The target was a phosphohydrolase from Ermolyevavirinae, and the binder was a 120-residue nanobody (VHH).

Target sequence: MKIEKLEHLLTTAEQWAKDLHHGQTYAFGDDYFEAHIKEVEKTVIELTRSDSYTRTDRYLARIVALLHDAVEDTDCTIAEIQRTFGTRIAQCVMNLTKVDKESWESQWSRATRDPISLVGKKADIMVNLRVSLANNRVNLIEKYTTGLRYLSL

Starting nanobody: DVQLVESGGGLVQAGGSLGLSCAASGTSSNVLVTGWYRQAPGKQREMVATSLPGFGPWYADSAKGRFTISRDNAKNTVYLQMNSLKPEDTAVYYCNYIISGGSGKVKQYWGQGTQVTVSS

Predicted structure:
């Protein structure tokens, strides 16, 4: 895929995430897009700096990071994501979308099905862990540290 | 049971440097997170730096570029190197360990605190 198309998809994903999460709040009433979604994108940028990720993978990781809560927290559907962003991005977002009554381990296992959804889930957990540490939320700290250990094998 | 002892605090002039250390005793190979927090008079305790094994360190915006967290796993000790200190860094600094118990439950441990005072 040409870099110009990847840059276009990235810009589109950012605008979608901003619009879809408009008016939603994260911990402490912070704006969801700025405090969570953009932080997850920043974190995947850090996690994908190694030479083991291609340029295409780095773009895909950012796009998936921006969209990772679109289906879970908004009216956006996997079909809408697939039409605009393609099958792989849609599959990664589906891997990251919680299924009702699913155990943490099942959710983490689904994230491992693609390297892009794996790094996306690691970033999501790290952002949530930072907030949980800052606010001394013991049960959430346990959840997120266990998740990171599981995903780092 | 785990005990944490901070050291390295003191009085320093603005622009100066201090190194803090926190030695943990009473064992555990299951340390999940270590970190440094600080509390200035009349303010809430805030995170300064956090170290998670296998991942890079995290810093509060006020600490980025000036502070460095590091660990010595053999000594079960976490360090905070503080450079370019400002009067706003004046606070009691606390180390924090998050340890996974045998049942998968986590426990937090806090040190007694060490005073850092930065004069102009």
């Amino acid at each position: 895929m040409k870099i110009e198309k990847l840059e276009h998809l990235l810009t589109t994903a950012e605008q979608w995430a901003k619009d879809l999460h408009h008016g939603q709040t994260y911990a402490f009433g912070d704006d969801y897009f700025e405090a969570h979604i953009k932080e997850v994108e920043k974190t995947v940028i850090e996690l994908t700096r190694s030479d083991s990720y291609t340029r295409t993978d780095r773009y895909l990781a950012r796009i998936v990071a921006l969209l990772h809560d679109a289906v879970e927290d908004t009216d956006c559907t996997i079909a809408e994501i697939q039409r605009t962003f393609g099958t792989r991005i849609a599959q990664c977002v589906m891997n990251l979308t919680k299924v009702d009554k699913e155990s943490w381990e099942s959710q983490w296992s689904r994230a491992t099905r693609d390297p892009i959804s794996l790094v996306g889930k690691k970033a999501d957990i790290m952002v949530n862990l930072r907030v949980s540490l800052a606010n001394n939320r013991v049960n959430l700290i346990e959840k997120y540290t266990t998740g990171l250990r599981y995903l780092s094998l | 049971d785990v005990q944490l002892v901070e050291s390295g605090g003191g009085l320093v002039q603005a622009g100066g440097s201090l190194g803090l250390s926190c030695a943990a005793s009473g064992t555990s190979s299951n340390v999940l997170v270590t970190g440094w927090y600080r509390q200035a008079p009349g303010k809430q305790r805030e995170m300064v730096a956090t170290s998670l094994p296998g991942f890079g360190p995290w810093y509060a915006d006020s600490a980025k570029g000036r502070f460095t967290i590091s660990r010595d796993n053999a000594k079960n000790t976490v360090y905070l190197q503080m450079n370019s200190l400002k009067p706003e860094d004046t606070a009691v600094y606390y180390c924090n360990y998050i340890i996974s118990g045998g049942s998968g439950k986590v426990k937090q441990y806090w040190g007694q605190g060490t005073q850092v005072t930065v004069s102009s």

The site was mostly helical. The target's M126, L129, L133, I141 and L148 formed a hydrophobic surface, accompanied by the polar R130, N136, E142 and T145. Nanobody residues were numbered sequentially along the chain. All structures and binding outcomes here came from computation, with no experiments behind them. Each mutant was compared with the parent sequence, meaning the best design up to that point.

The first mutant combined N30E in CDR1 with Q108E in CDR3. N30 had no steady contact, while Q108 hydrogen-bonded to the target's N136. With both mutations present, the binder's hold was predicted to loosen greatly. No reliable pose emerged. Glutamate lacks glutamine's hydrogen-bond donor and may have been repelled by the target's acidic residues, but either mutation could have been responsible.

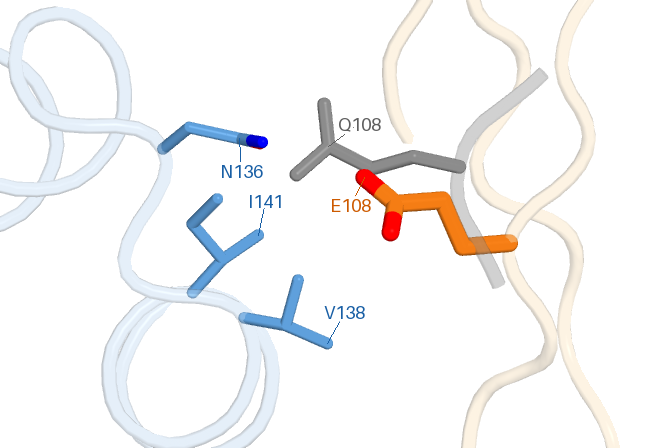
Q108E near the target's N136, V138 and I141, with the old side chain gray, the new one orange and target residues blue. Here and below, any dashes link polar atoms that lie close in one sampled model; the text counts only contacts that most of the models share.

W58Y changed a CDR2 tryptophan that lay against the target's M126, L129, R130 and L133. Predicted binding showed a gain over the parent sequence. Tyrosine kept all these contacts except M126, and the binder's I98 gained the target's V138. The smaller ring perhaps let the nanobody settle more closely. W58Y was carried forward.

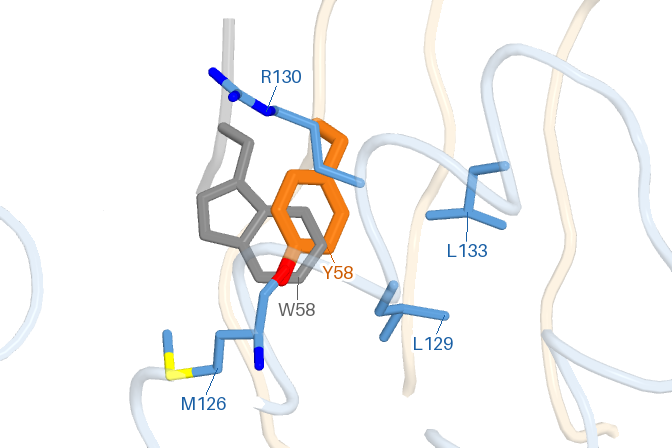
W58Y with the target's M126, L129, R130 and L133.

S100P replaced a CDR3 serine that had no steady contact. This mutant probably bound about as well as the parent sequence, which stayed in place. Proline grazed the target's R149 and the pose shifted. The binder's L32 reached R149, and its K105 and V106 made new contacts with the target's E142. These gains seemed to be offset as the binder's Y37 lost a hydrogen bond to the target's L133 backbone, L52 left T145 and Y58 left L129.

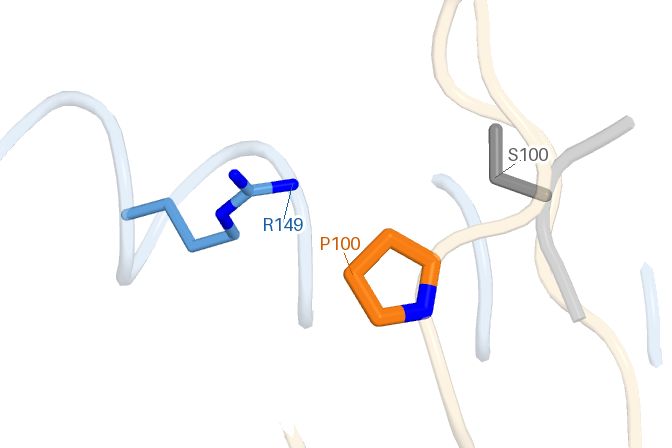
S100P with the target's R149.

L32I in CDR1 came with G104Y in CDR3. L32 rested on the target's E142, which G104 only brushed. The prediction was a large regression from the parent sequence. No dependable pose was found. Isoleucine's branch near the backbone may have fitted poorly, or this version of CDR3 may have needed glycine's flexibility.

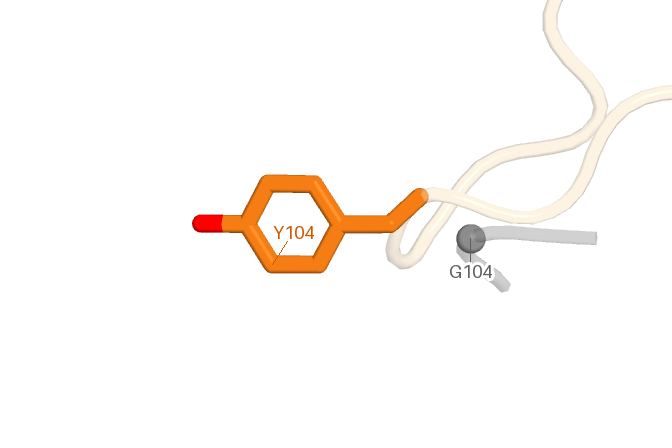
G104Y laid onto the parent's pose, with no target residue close enough to draw.

I98F and V106I enlarged CDR3 residues that both touched the target's V138, with I98 also on I141 and V106 on E142. With these mutations, the modelled hold loosened. F98 met L133 and I141, while I106 met I141 and E142 and made a backbone hydrogen bond to the latter. However, the binder's L52 left T145, and Y58 left L129 and L133. The extra bulk may have levered CDR2 away.

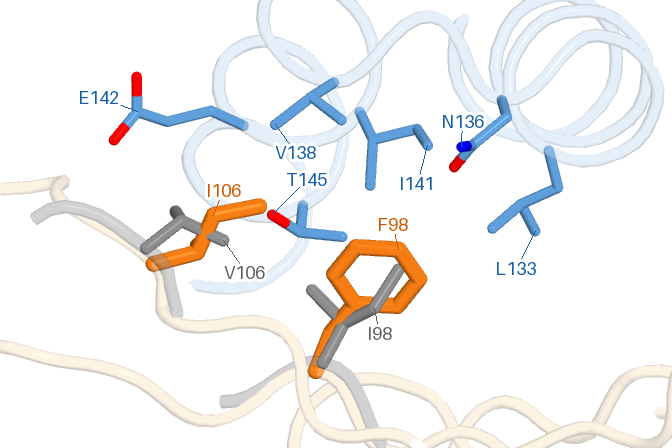
I98F and V106I near the target's L133, V138, I141 and E142, with the old binder laid onto the new pose.

P53V in CDR2 was paired with V106E. P53 lightly touched the target's R149, and V106 sat against V138 and E142. Computed binding showed a heavy loss relative to the parent sequence. The complex could not be modelled with confidence. A carboxylate between a hydrophobic valine and the acidic E142 was a plausible cause, although removing the proline could also have reshaped CDR2.

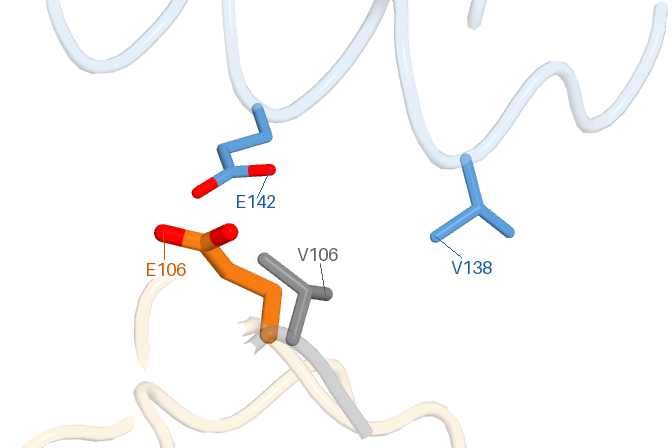
V106E laid onto the parent's pose, with the target's V138 and E142.

Y58P removed the ring lying across the target's L129, R130 and L133. This mutant was predicted to bind less well. Proline only skimmed R130 and L133, while the binder's V33 lost L133 and I98 lost V138. Proline probably lacked the reach to cover this surface, and may also have distorted the backbone.

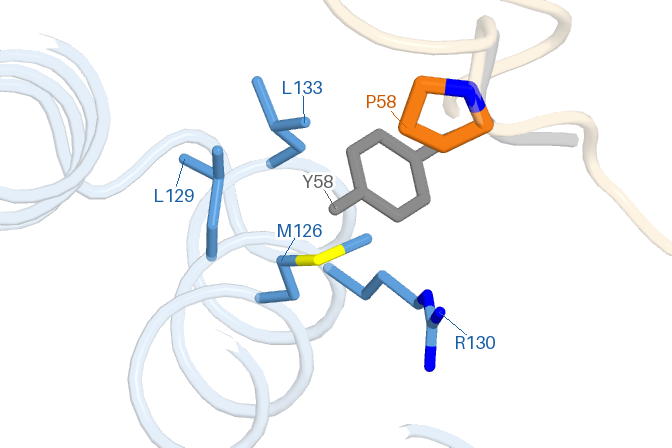
Y58P with the target's M126, L129, R130 and L133.

V33I in CDR1 was combined with L52V in CDR2. V33 contacted the target's L133, and L52 contacted T145. The pair was computed to be a regression from the parent sequence. In a shifted pose, I33 added L129 and V52 moved to M126. The binder's L32 and F55 gained contacts, but Y58 lost L129 and L133, and I98 lost V138. The larger I33 may have crowded the tyrosine, though its effect was not isolated.

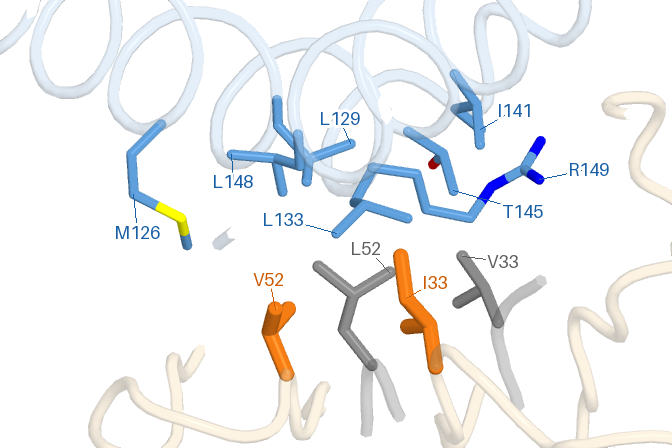
V33I and L52V with target residues including M126, L129, L133 and T145.

L32D and Y58E replaced the leucine on the target's E142 and the tyrosine on L129, R130 and L133. With both present, the hold was expected to loosen drastically. No credible pose was obtained. Aspartate may have been repelled by E142, and glutamate, although it could in principle pair with R130, would have suited the neighboring leucines poorly.

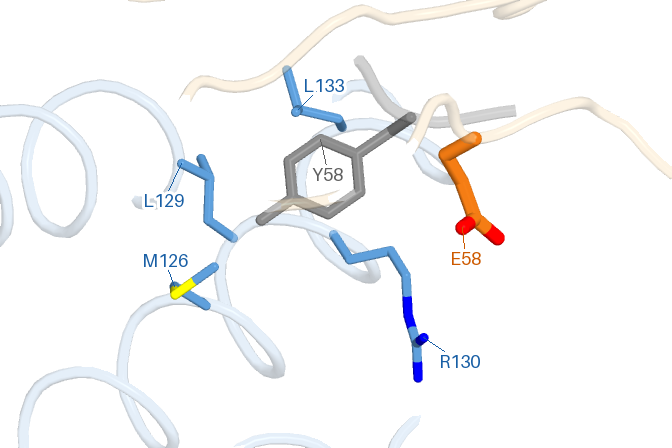
Y58E with the target's M126, L129, R130 and L133.

G104L changed only the glycine that brushed the target's E142. Predicted binding fell far below that of the parent sequence. There was no reliable pose, and so slight an original contact did not explain the loss. With CDR3 arranged as it was in this parent, the loop may have been unable to accommodate a bulky side chain.

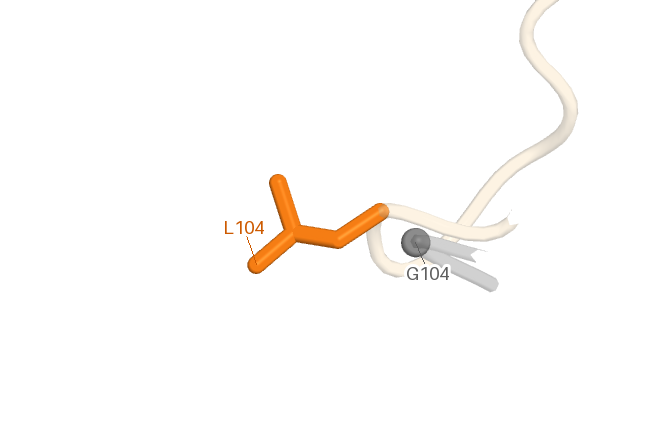
G104L laid onto the parent's pose, with no target residue near enough to show.

L52V and S100P were then combined, replacing the leucine on the target's T145 and the serine with no steady contact. This mutant probably bound better, according to the model. The pose shifted, putting V52 on M126 and P100 lightly against R149. The binder's L32 gained T145 and R149, and F55 reached the target's L47. The binder's Y37 and T50 lost their contacts with L133, and Y58 lost L129. Since S100P alone had been neutral, the shorter valine apparently helped in proline's company, perhaps by letting CDR2 reseat. Both mutations were carried forward.

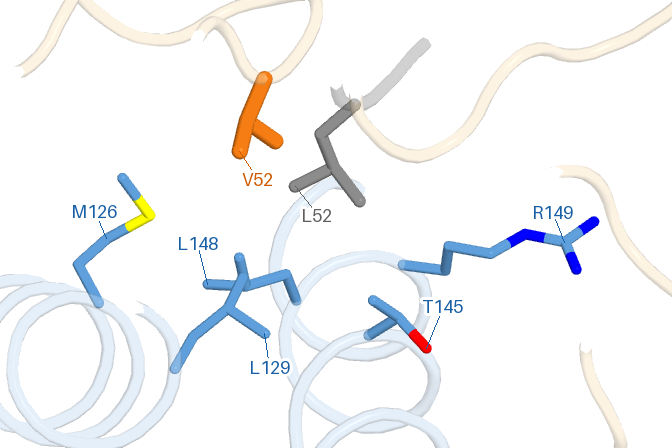
L52V with the target's M126, L129, T145, L148 and R149.

F55Y in CDR2 came with G104N. F55 nestled among the target's L47, K122, M126 and L148, while G104 grazed E142 and T146. The prediction was an improvement on the parent sequence. Y55 kept the same partners, and N104 settled against T146. The shifted pose may have made room for a side chain at 104, and the tyrosine hydroxyl may have suited the surroundings of K122. Neither could be credited alone, and both were kept.

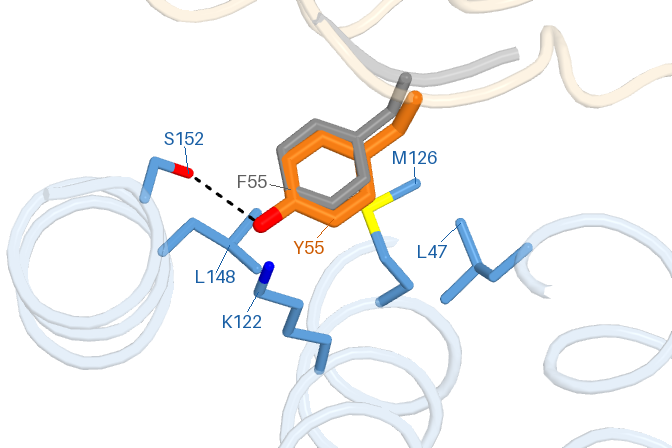
F55Y with the target's L47, K122, M126, L148 and S152.

S28T in CDR1 and G56A in CDR2 altered residues with no steady target contact. With both present, the hold was predicted to tighten. T28 still had no steady partner, and A56 just reached the target's E46. These contacts explained little, although alanine may have stiffened the loop. This mutant became the parent sequence.

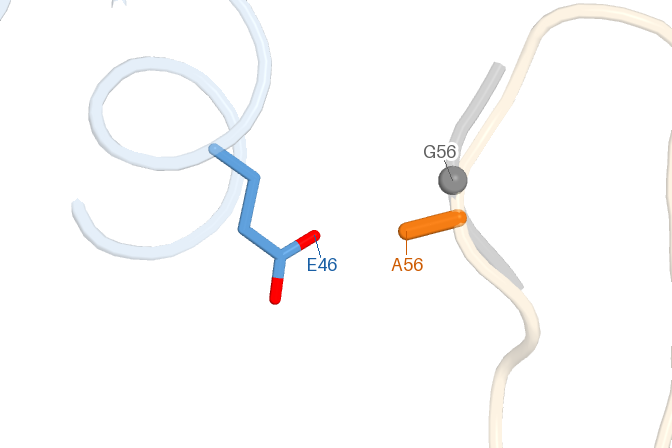
G56A with the target's E46.

Y58V replaced a tyrosine that by now lay only against the target's R130. Computed binding showed a loss relative to the parent sequence. Valine still touched R130, but the binder's framework residue M47 lost the target's R130 and L133. A short, branched, nonpolar side chain may have been a poorer partner for arginine.

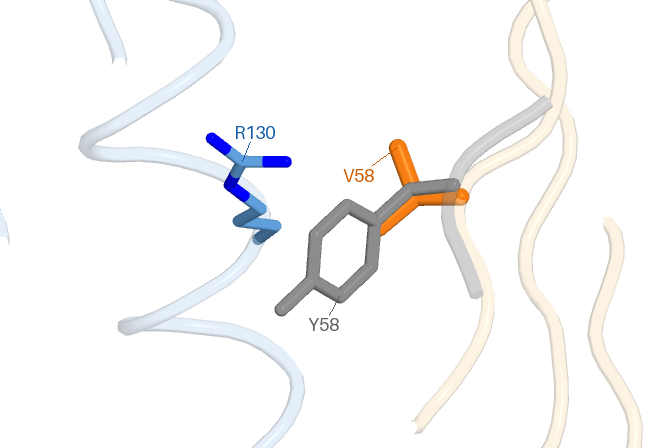
Y58V with the target's R130.

A56H enlarged the alanine that just reached the target's E46. This mutant was expected to bind about equally well, and it was not adopted. Histidine made fuller contact with E46, but at this probably exposed edge the added surface seemed to be worth little.

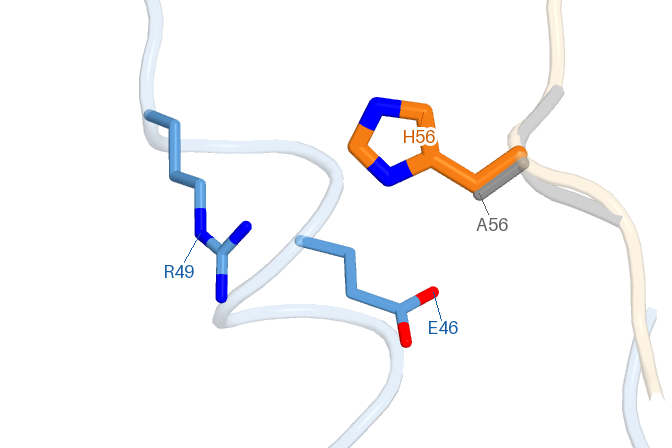
A56H with the target's E46 and R49.

Y58N and N104R changed the residues on the target's R130 and T146, respectively. The prediction was essentially unchanged, so the parent sequence remained. N58 stayed on R130, while R104 lay against the target's W104 and formed a salt bridge with the target's E105. The binder's Y37 hydrogen-bonded to the L133 backbone, and its A56 backbone to R130, but its M47 lost R130 and L133. The new polar contacts may have compensated for losing the ring.

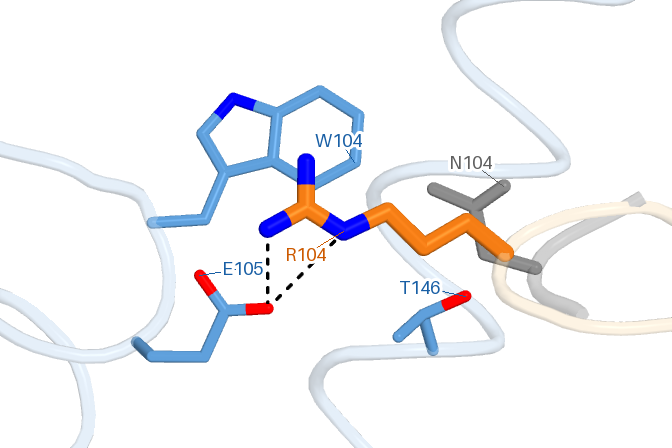
N104R with the target's W104, E105 and T146.

S103K replaced a CDR3 serine in slight contact with the target's R149. With lysine present, the modelled hold stayed about the same, and the mutation was left out. K103 found no steady partner, and the binder's N104 lost T146. The lysine probably pointed into solvent.

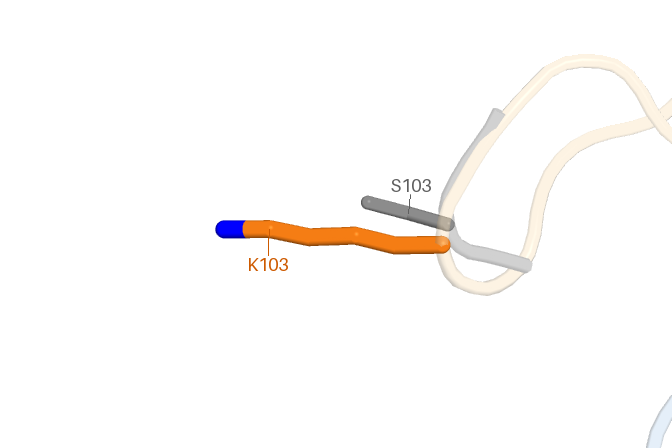
S103K, with no target residue close enough to draw.

N104Y replaced the asparagine resting on the target's T146. Predicted binding was on a par with the parent sequence, which was retained. Tyrosine also rested on T146, while the binder's M47 lost R130 and L133. Tyrosine here had accompanied a large predicted loss in an earlier parent, so tolerance for bulk probably depended on the surrounding loop and pose.

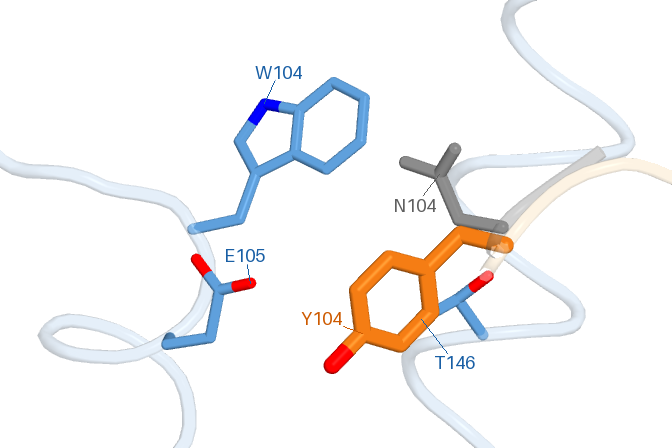
N104Y with the target's W104, E105 and T146.

The best design overall carried S28T, L52V, F55Y, G56A, W58Y, S100P and G104N. It was predicted to bind far better than the starting nanobody, and its interface was modelled with confidence.

Final nanobody: DVQLVESGGGLVQAGGSLGLSCAASGTTSNVLVTGWYRQAPGKQREMVATSVPGYAPYYADSAKGRFTISRDNAKNTVYLQMNSLKPEDTAVYYCNYIIPGGSNKVKQYWGQGTQVTVSS

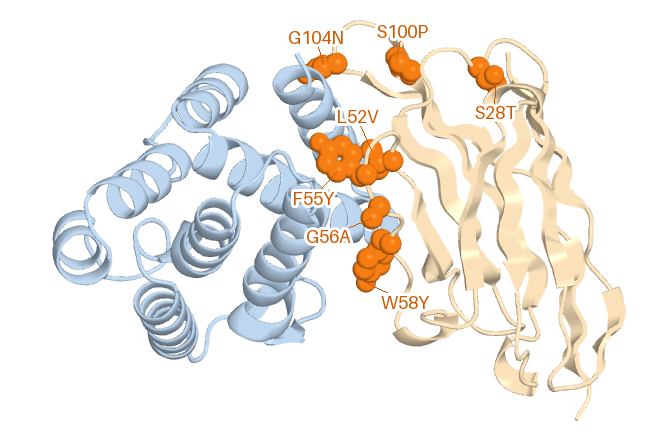
The final complex, with the target pale blue, the binder pale orange and side chains that differ from the start as orange spheres.

For this target, the predictions favored modest hydrophobic side chains over the helical surface, with aromatic and polar residues around them. The binder's V33, M47 and T50 covered the target's L133, V52 met M126, and L32 lay on T145 and R149. An aromatic ring at binder position 55 spanned the target's L47, M126 and L148. At 58, facing R130, tyrosine did better than tryptophan, proline or valine, while asparagine kept pace in the company of N104R. In CDR3, the binder's K105 formed a salt bridge with the target's E142, V106 added packing and a backbone hydrogen bond there, and Q108 hydrogen-bonded to N136. P100 helped only together with V52.

The predictions argued against new acidic residues, although these were always tested in double mutants, and against enlarging 98 and 106 together. Bulk at binder position 104 was disfavored in the earlier pose and merely tolerated in the later one. Larger side chains at 56 and 103 brought no predicted gain.